The target is a bacterial SnoaL-like domain-containing protein.

Target sequence: MAASRERREDHSVGVDIETARQFAASWVRAWNDHDLDGVLSHFDDDADFSSPVAAQLLPHTGGVLHGKQAIRDYWTIGLQRFPDLYFEIVHVYCGLDLIVINYRNHTGGLVSEVLTFNAAGQVVTGAGTYLLQDAAGASGAHPV

Starting binder sequence: SNEGLVPYMTPEDRRYYDVLKKHAEYADRKLAEVPPGSELAKKLRARRAIVEARIQEAYARAAENA

The two are predicted to dock like this:
């Protein structure tokens, strides 16, 4: 048993600091190009995404989107609704098997995108989260 | 230039305006990189026009506060 068993902590390639920075930069660049294929290129086909905005725009989902196609459909609606969509990275946080991309969105509001990776480095979950002190005022303060 | 109105913006409008200006600069840089007759250039010009209109709206709100 001992000689054949090796305990390993699989921290996947997506959790080291330089890889996290490179991923976040690529992710934001794809968003700023309005290139959903680029955003989704590293997502697992069965990835889940959740957001309070998804609950508002697509109430039948309960705010949770299952699989790449549902996520693409939601983000297509987002780009149609917000043709001035533009993100500016503020901070990137690197965890054990996840990153948090903290960015200022097109309204000037703060968002943190939490992305969790599988061992192959693909996104398996994503969650859009919003600063509580920016509640109703910041996220929708100006016309879309 | 209406940039003299920036001090009269609310903090919320100022954050929005700052992002709009960065978006405009991004679109201008991207337009310099792509073929002028391409579909991408057409989309970028449409986005740039929207951003410009929203910048002018922010100036108009600031003028009411001046």
């Amino acid at each position: 048993m001992a000689a054949s068993r090796e305990r390993r902590e699989d921290h996947s390639v997506g959790v080291d600091i330089e890889t996290a920075r490179q991923f976040a930069a690529s992710w934001v660049r794809a968003w700023n190009d309005h290139d959903l294929d680029g955003v989704l290129s590293h997502f697992d086909d069965d990835a889940d995404f959740s957001s309070p905005v998804a609950a508002q725009l697509l109430p039948h989902t309960g705010g949770v989107l299952h699989g790449k196609q549902a996520i693409r459909d939601y983000w297509t609606i987002g780009l149609q609704r917000f043709p001035d969509l533009y993100f500016e990275i503020v901070h990137v946080y690197c965890g054990l098997d996840l990153i948090v991309i903290n960015y200022r969105n097109h309204t000037g509001g703060l968002v943190s995108e939490v992305l969790t990776f599988n061992a192959a480095g693909q996104v398996v979950t994503g969650a859009g989260t919003y600063l509580l002190q920016d509640a109703a005022g910041a996220s929708g303060a100006h016309p879309v | 230039s209406n940039e003299g109105l920036v001090p009269y913006m609310t903090p919320e409008d100022r954050r929005y305006y700052d992002v709009l200006k960065k978006h405009a600069e991004y679109a201008d840089r991207k337009l310099a990189e792509v073929p002028p007759g391409s579909e991408l250039a057409k989309k970028l010009r449409a986005r740039r026009a929207i951003v410009e209109a929203r910048i002018q709206e922010a100036y108009a709100r600031a003028a009411e506060n001046a």

Every structure and binding effect described here is predicted by computation, and none is measured in a laboratory.

What does Y16R do, given that Tyr16, in the binder's second helix, rests against the target's loop residues His106 and Thr107? The edit is predicted to strengthen binding, and this design becomes the running best. Arg16 keeps the Thr107 contact but leaves His106. That alone does not explain the gain, though a long, positive side chain may suit a spot near the target's acidic Asp84.

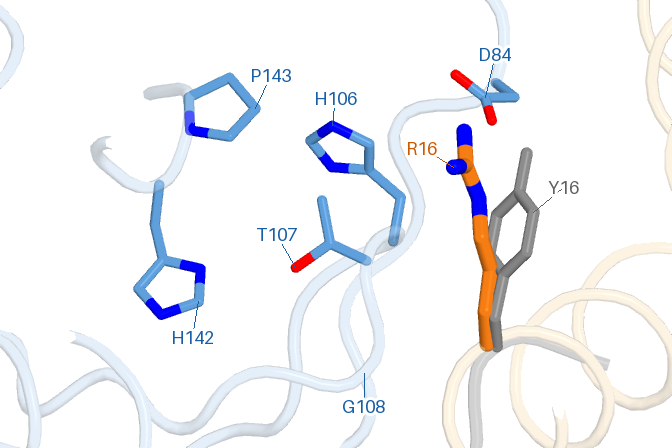
Y16R near the target's Asp84, His106 and Thr107, with the old side chain gray, the new one orange and target residues blue. Here and below, any dashes link polar atoms that lie close in one sampled model; only those that persist from model to model count as bonds in the text.

Can E33R matter, when the binder's Glu33, also in the second helix, has no steady contact with the target? The design is a better predicted binder, so Arg33 joins Arg16 in the running best. The arginine finds no lasting partner either, leaving any benefit of the charge reversal unexplained by contacts.

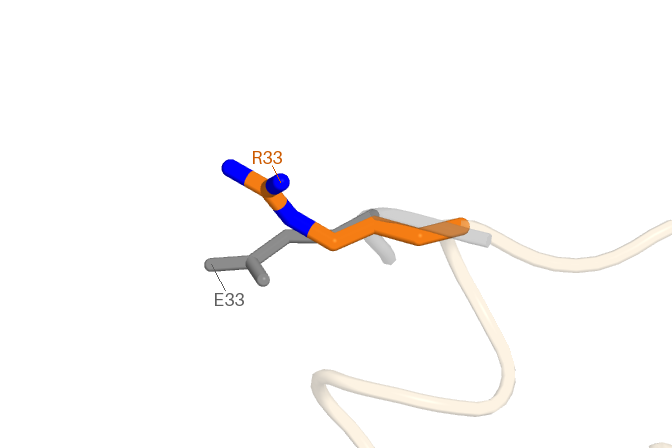
E33R, with no target residue close enough to draw.

How does K30Y/I50L fare? The binder's Lys30 forms a salt bridge with the target's Asp33, while Ile50, in the third helix, leans on the target's Pro83. The pair is predicted to weaken binding greatly and is dropped. The binder can no longer be placed reliably, so its new contacts are unknown. Tyrosine cannot supply lysine's charge, and leucine branches differently from isoleucine; either could be responsible.

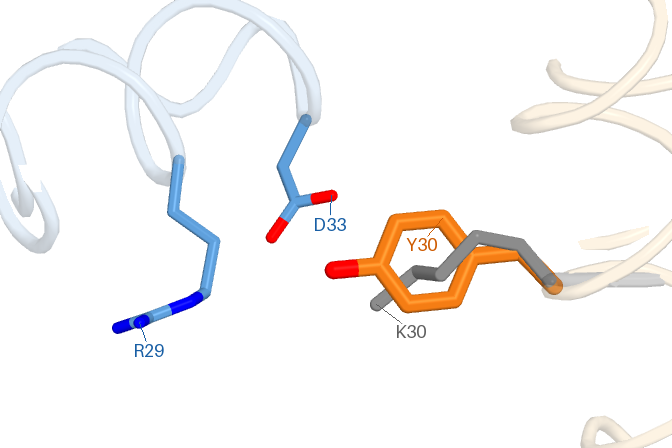
K30Y near the target's Arg29 and Asp33, with the variant laid onto the earlier design's pose.

What about R16Y/Y26F? In the running best, Arg16 now shows a salt bridge to the target's Asp84 as well as touching Thr107. The binder's Tyr26 lies against the target's Asn32 and Tyr86 and hydrogen-bonds to its Asp33. This is a much poorer predicted binder. Tyr16 returns to His106 and Thr107 without the salt bridge, and Phe26 keeps the ring contacts but has no hydroxyl for Asp33. Close packing against Asp84 also passes from the binder's Arg54 to Ile50. The lost polar bonds probably cost the most, although their shares cannot be separated.

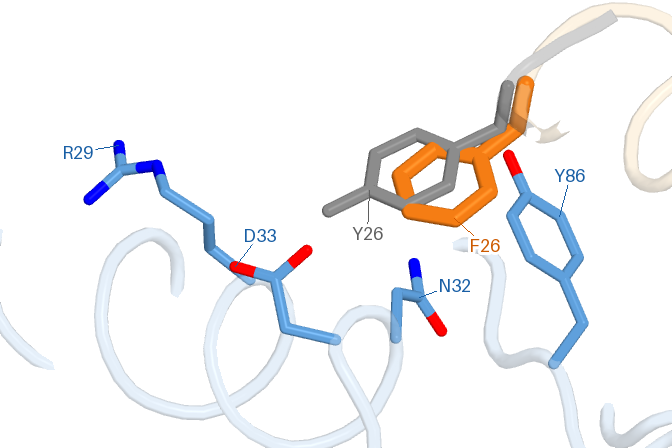
Y26F among the target's Arg29, Asn32, Asp33 and Tyr86.

Where does A27L/R54K lead? Ala27, in the binder's second helix, has no regular target contact, whereas Arg54, in the third, lies along the target's Asp84 and pairs with its charge. Together the edits are predicted to strengthen binding, and both enter the running best. Lys54 preserves the packing and the salt bridge, and Leu27 stays off the target. The contacts therefore offer no explanation, and neither edit can claim the gain alone.

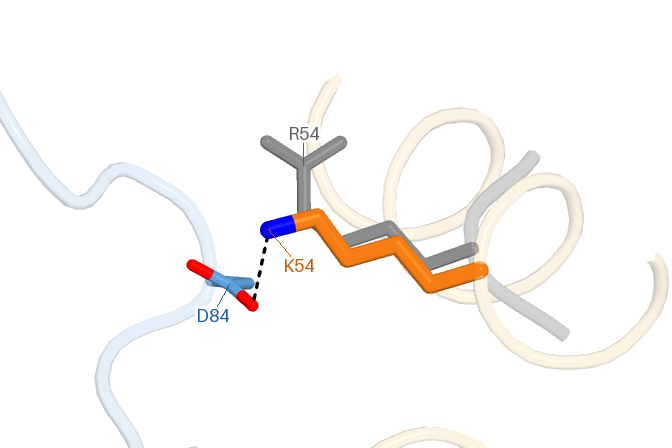
R54K beside the target's Asp84.

What follows from R16Q/R47H? Arg16 meets the target's Asp84 and Thr107. Arg47, in the binder's third helix, hydrogen-bonds to the target's Asn32 backbone and to His34, which it also rests against. The design is predicted to weaken binding sharply and is set aside. Gln16 retains only Thr107, and His47 touches His34 without the hydrogen bonds. Arginine's reach and charged, hydrogen-donating tip plausibly matter at one or both sites.

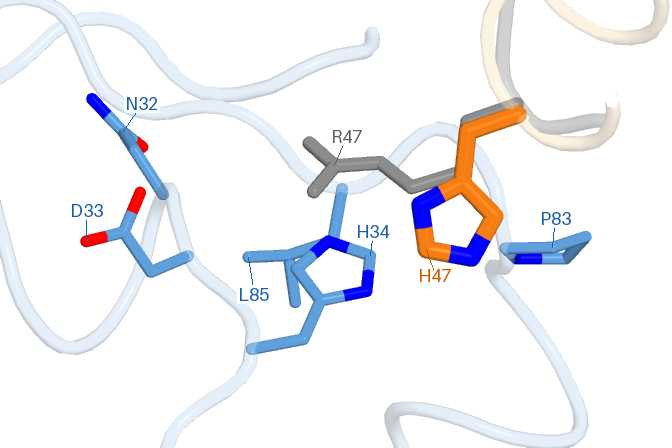
R47H near the target's Asn32, Asp33 and His34.

And R16S/K30R/R47M, which changes those same arginines along with Lys30, the binder's partner for the target's Asp33? The result is a far poorer predicted binder. Ser16 only grazes the target's His106 and Thr107, and Met47 touches His34 without hydrogen bonding. Arg30 keeps the salt bridge but brings its positive charge near the target's Arg29. The binder's Val19 also loses the target's Arg104. New hydrogen bonds from the binder's Lys43 to the target backbone at Asp33 and His34 apparently cannot offset these combined changes.

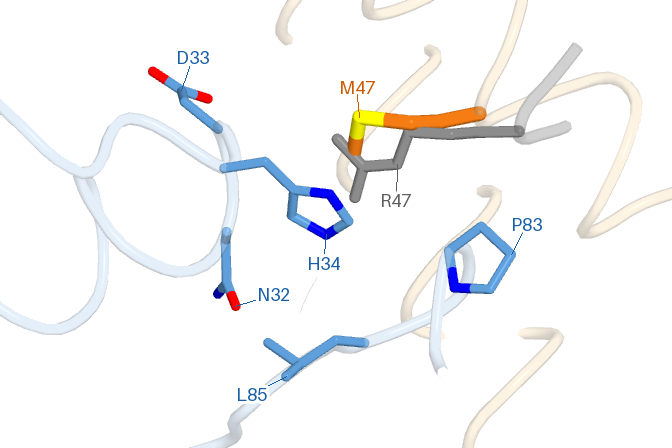
R47M near the target's Asn32, Asp33 and His34.

Does A53E make a difference, at a third-helix alanine with no steady target contact? Predicted binding is essentially unchanged, and the running best keeps Ala53. The glutamate also stays clear of the target, which probably explains why its charge is tolerated.

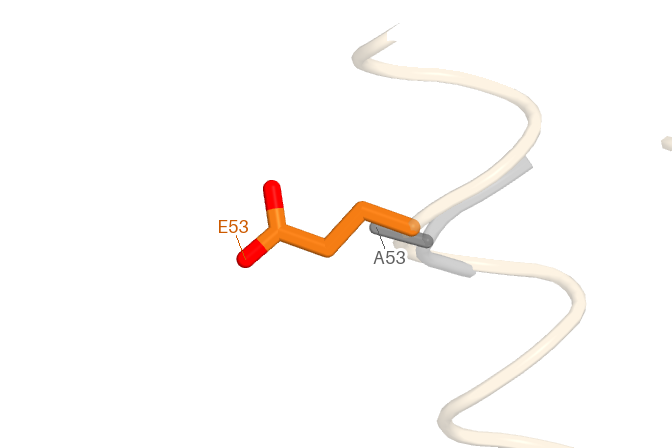
A53E, with no target residue within drawing range.

What happens with V51H/K54A in the binder's third helix, where Val51 brushes the target's Asp84 and Lys54 forms a salt bridge with it? The edits are predicted to weaken binding severely, and no trustworthy pose emerges. Alanine removes the charge facing Asp84, while histidine may crowd a space that holds a small valine. Both are plausible causes, and neither edit is kept.

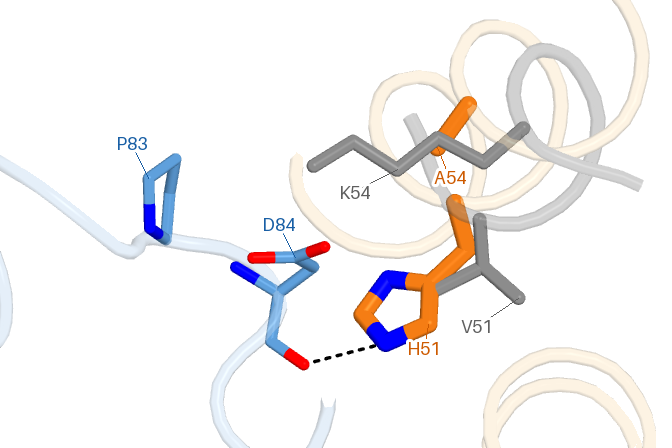
V51H/K54A near the target's Pro83 and Asp84.

How about E12A, which trims a glutamate early in the binder's second helix that has no settled target partner? The design is neither a better nor a poorer predicted binder, and Glu12 stays. Alanine makes no steady contact either, so simply removing this negative charge seems to achieve little.

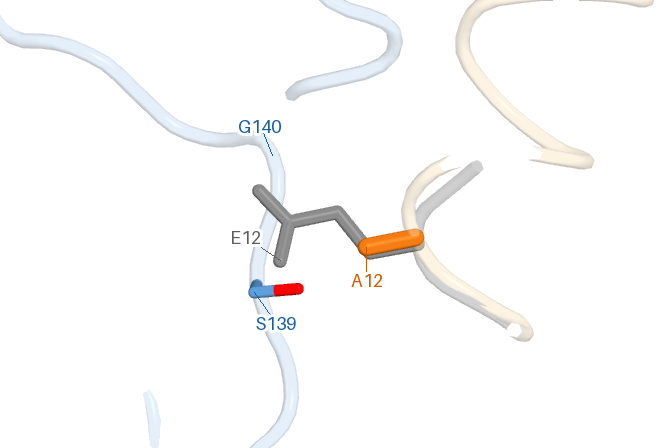
E12A near the target's Ser139 and Gly140.

What comes of E12A/A53E/K54R, combining those two sites away from the contacts with a change to the lysine that pairs with the target's Asp84? Predicted binding holds about level, so the running best stands. Ala12 and Glu53 remain unengaged, and Arg54 keeps the salt bridge with less close packing. Either positive side chain appears able to serve Asp84.

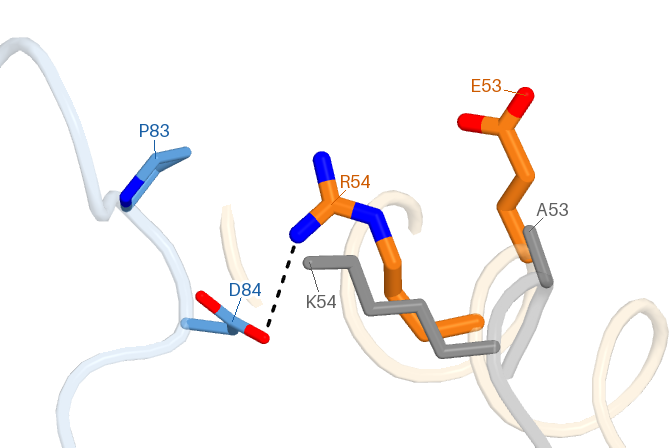
K54R and A53E, with the target's Pro83 and Asp84.

Is E25D/A53E/K54R any different? Glu25, in the binder's second helix, has no steady target contact, nor does Ala53, while Lys54 pairs with the target's Asp84. Again predicted binding hardly moves, and nothing is carried forward. Asp25 and Glu53 find no partners, and Arg54 maintains the salt bridge, so the interface chemistry is largely conserved.

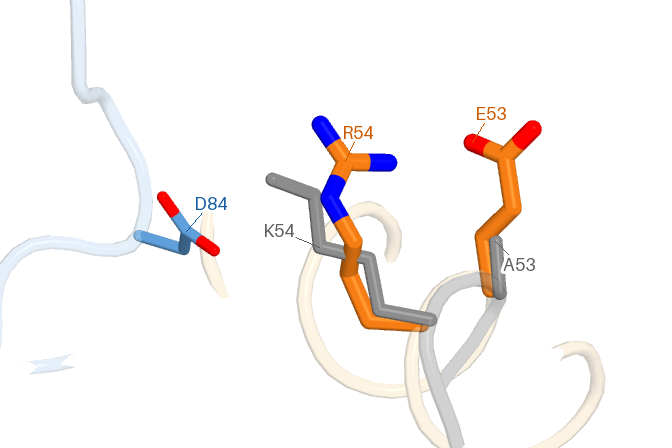
K54R and A53E, with the target's Asp84.

What does R16N do on its own, replacing the arginine that reaches the target's Asp84 and Thr107? It yields a poorer predicted binder, and Arg16 remains. Asn16 still touches Thr107 and gains a hydrogen bond to the target's His106 backbone, but the salt bridge is gone. This single edit suggests that a neutral hydrogen bond does not repay the loss of a charge pair here.

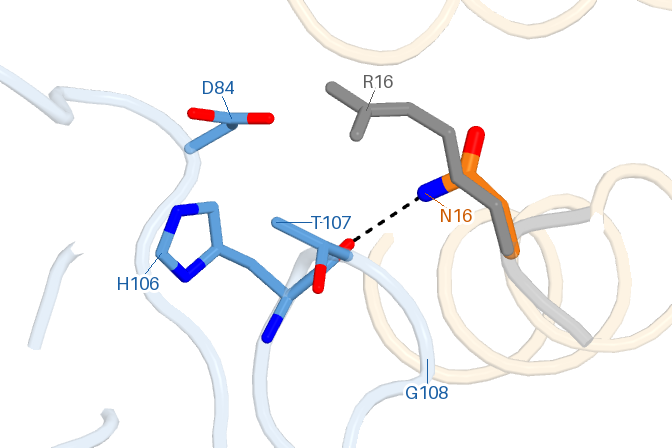
R16N among the target's Asp84, His106, Thr107 and Gly108.

What is the effect of A58V, at a third-helix alanine that does not engage the target? There is no appreciable change in predicted binding, and the edit is not adopted. Valine adds hydrophobic bulk but likewise reaches no target residue.

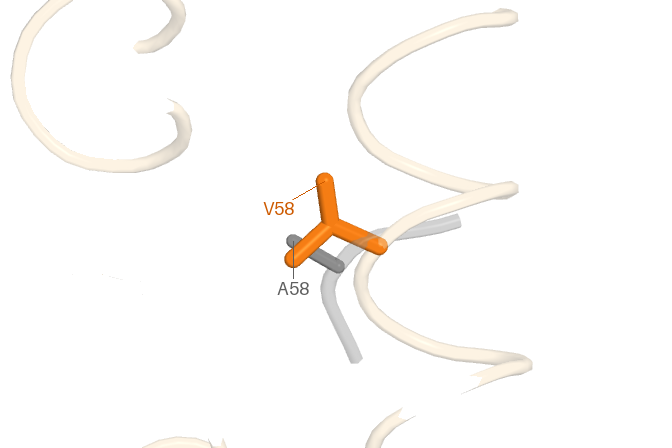
A58V, with no target residue near enough to show.

How does the target receive V19Y, where Val19, in the binder's second helix, sits against its Arg104 and His106? The edit is predicted to weaken binding substantially, so valine stays. Tyr19 touches the target's Glu88, Arg104 and Gly108 and even hydrogen-bonds to Arg104. Yet it leaves His106, and the binder's Arg16 loses Thr107. The large ring probably disturbs the fit along this loop, at a cost its new contacts cannot cover.

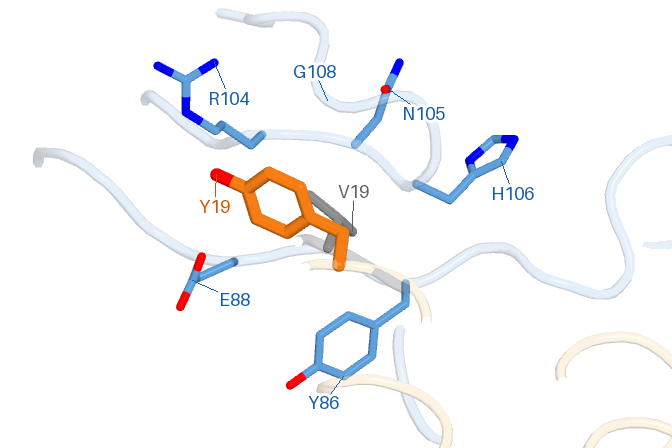
V19Y among the target's Glu88, Arg104, His106 and Gly108.

What about E25D alone, shortening a binder glutamate that has no lasting target contact? Predicted binding stays much the same, as does the running best. Aspartate carries the same charge and is equally unengaged, so the target presumably senses little difference.

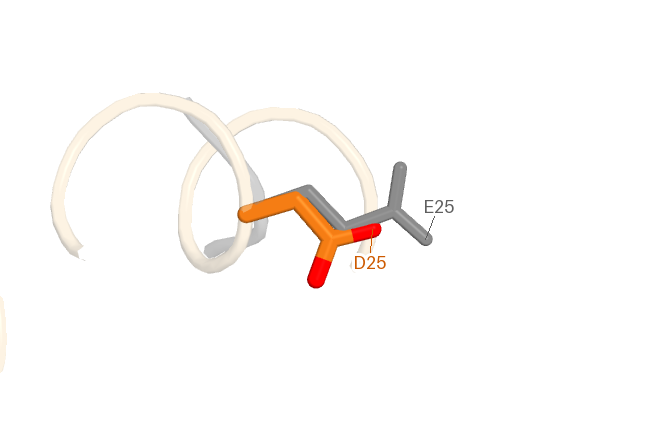
E25D, with no target residue close enough to appear.

Where does R15Y/Y26M take the binder? Arg15, in its second helix, lightly touches the target's Arg104 and Gly108, while Tyr26 contacts the target's Asn32, Asp33 and Tyr86. It becomes a much poorer predicted binder, and the pose shifts. Tyr15 skims the target's Glu88 and Ile89, and Met26 meets His34 and Tyr86 with no hydrogen bond to Asp33. The binder's Arg16 loses Thr107, and Val19 loses Arg104 and His106. Tyr26 may help hold the helix in place, though the edit at position 15 could also drive the movement.

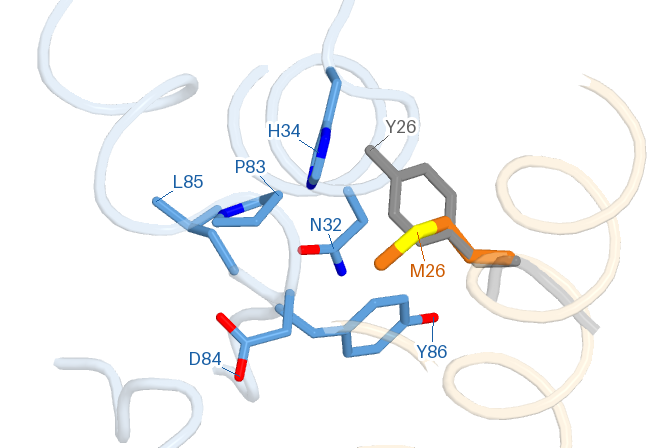
Y26M near the target's Asn32, His34 and Tyr86, with the old binder laid onto the new pose.

What does E12Q/K54R/A58V bring? The binder's Glu12 and Ala58 have no steady partners, and Lys54 pairs with the target's Asp84. The combination is predicted to strengthen binding and becomes the running best. Gln12 hydrogen-bonds to the target's loop residue Ser139, Arg54 keeps the packing and salt bridge at Asp84, and Val58 remains off the target. The binder's Arg15 also settles against Gly108, and Arg16 gains a hydrogen bond to the His106 backbone. Since E12A did little, glutamine's amide may contribute something beyond removing a charge, but E12Q is not tested alone.

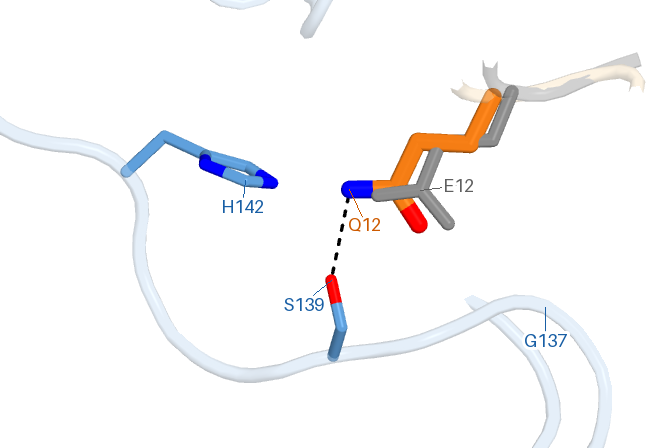
E12Q near the target's Gly137, Ser139 and His142.

How does R16Q/L20N/K22H fare along the binder's second helix? Arg16 engages the target's Asp84, His106 and Thr107, Leu20 just reaches Asp84, and Lys22 forms a salt bridge with Glu88 on a target strand. The edits are predicted to weaken binding greatly and are discarded. Gln16 keeps only Thr107, Asn20 grazes His106, and His22 touches Glu88 with a hydrogen bond in place of the salt bridge. The binder's Arg15 moves from Gly108 to Arg104, and Ile50 picks up Asp84. Losing the charge pairs is a likely cause, though no edit can be singled out.

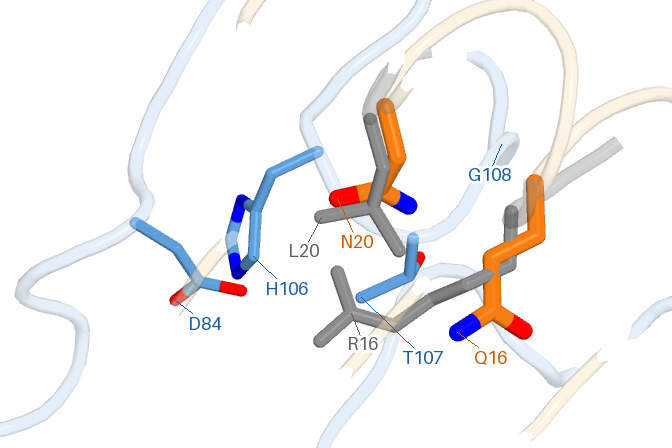
R16Q and L20N near the target's Asp84, His106, Thr107 and Gly108.

The best design overall is the one made by E12Q/K54R/A58V. It differs from the start by E12Q/Y16R/A27L/E33R/A58V, with position 54 back at arginine, and is a far better predicted binder with a confidently modelled interface.

Final binder sequence: SNEGLVPYMTPQDRRRYDVLKKHAEYLDRKLARVPPGSELAKKLRARRAIVEARIQEVYARAAENA

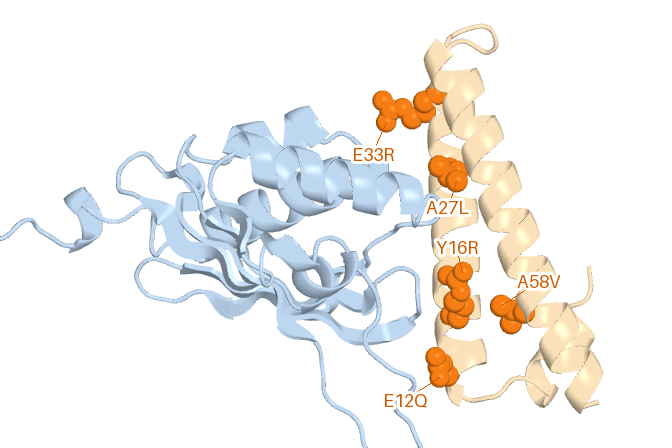
The whole final complex, with the target pale blue, the binder pale orange and side chains that differ from the start as orange spheres.

So what does this target want from a binder? The predictions favor positive side chains facing its acidic residues: arginine at binder position 16 and arginine or lysine at 54 for Asp84, Lys22 for Glu88, and Lys30 for Asp33. They also favor Tyr26, whose ring meets the target's Asn32 and Tyr86 while its hydroxyl reaches Asp33, and Arg47, hydrogen-bonding to Asn32 and His34. Compact Val19 suits the target's Arg104 and His106, and Gln12 offers an amide to Ser139. The binder's His23, against Asp84 and Tyr86, and Ile50, against Pro83, complete the core of the modelled interface, although His23 is never varied.

The clearest things to avoid, because single edits show them, are losing arginine at position 16 and putting a bulky ring at 19. Designs that remove the charges or hydrogen-bonding groups at 22, 26, 30, 47 or 54 are also much poorer predicted binders, though always with other edits present. Positions 25, 53 and 58 tolerate the changes tried, and Leu27 and Arg33 are retained without any contact to explain them. Above all, the predictions favor preserving the salt bridges and close fit over adding contacts at their expense.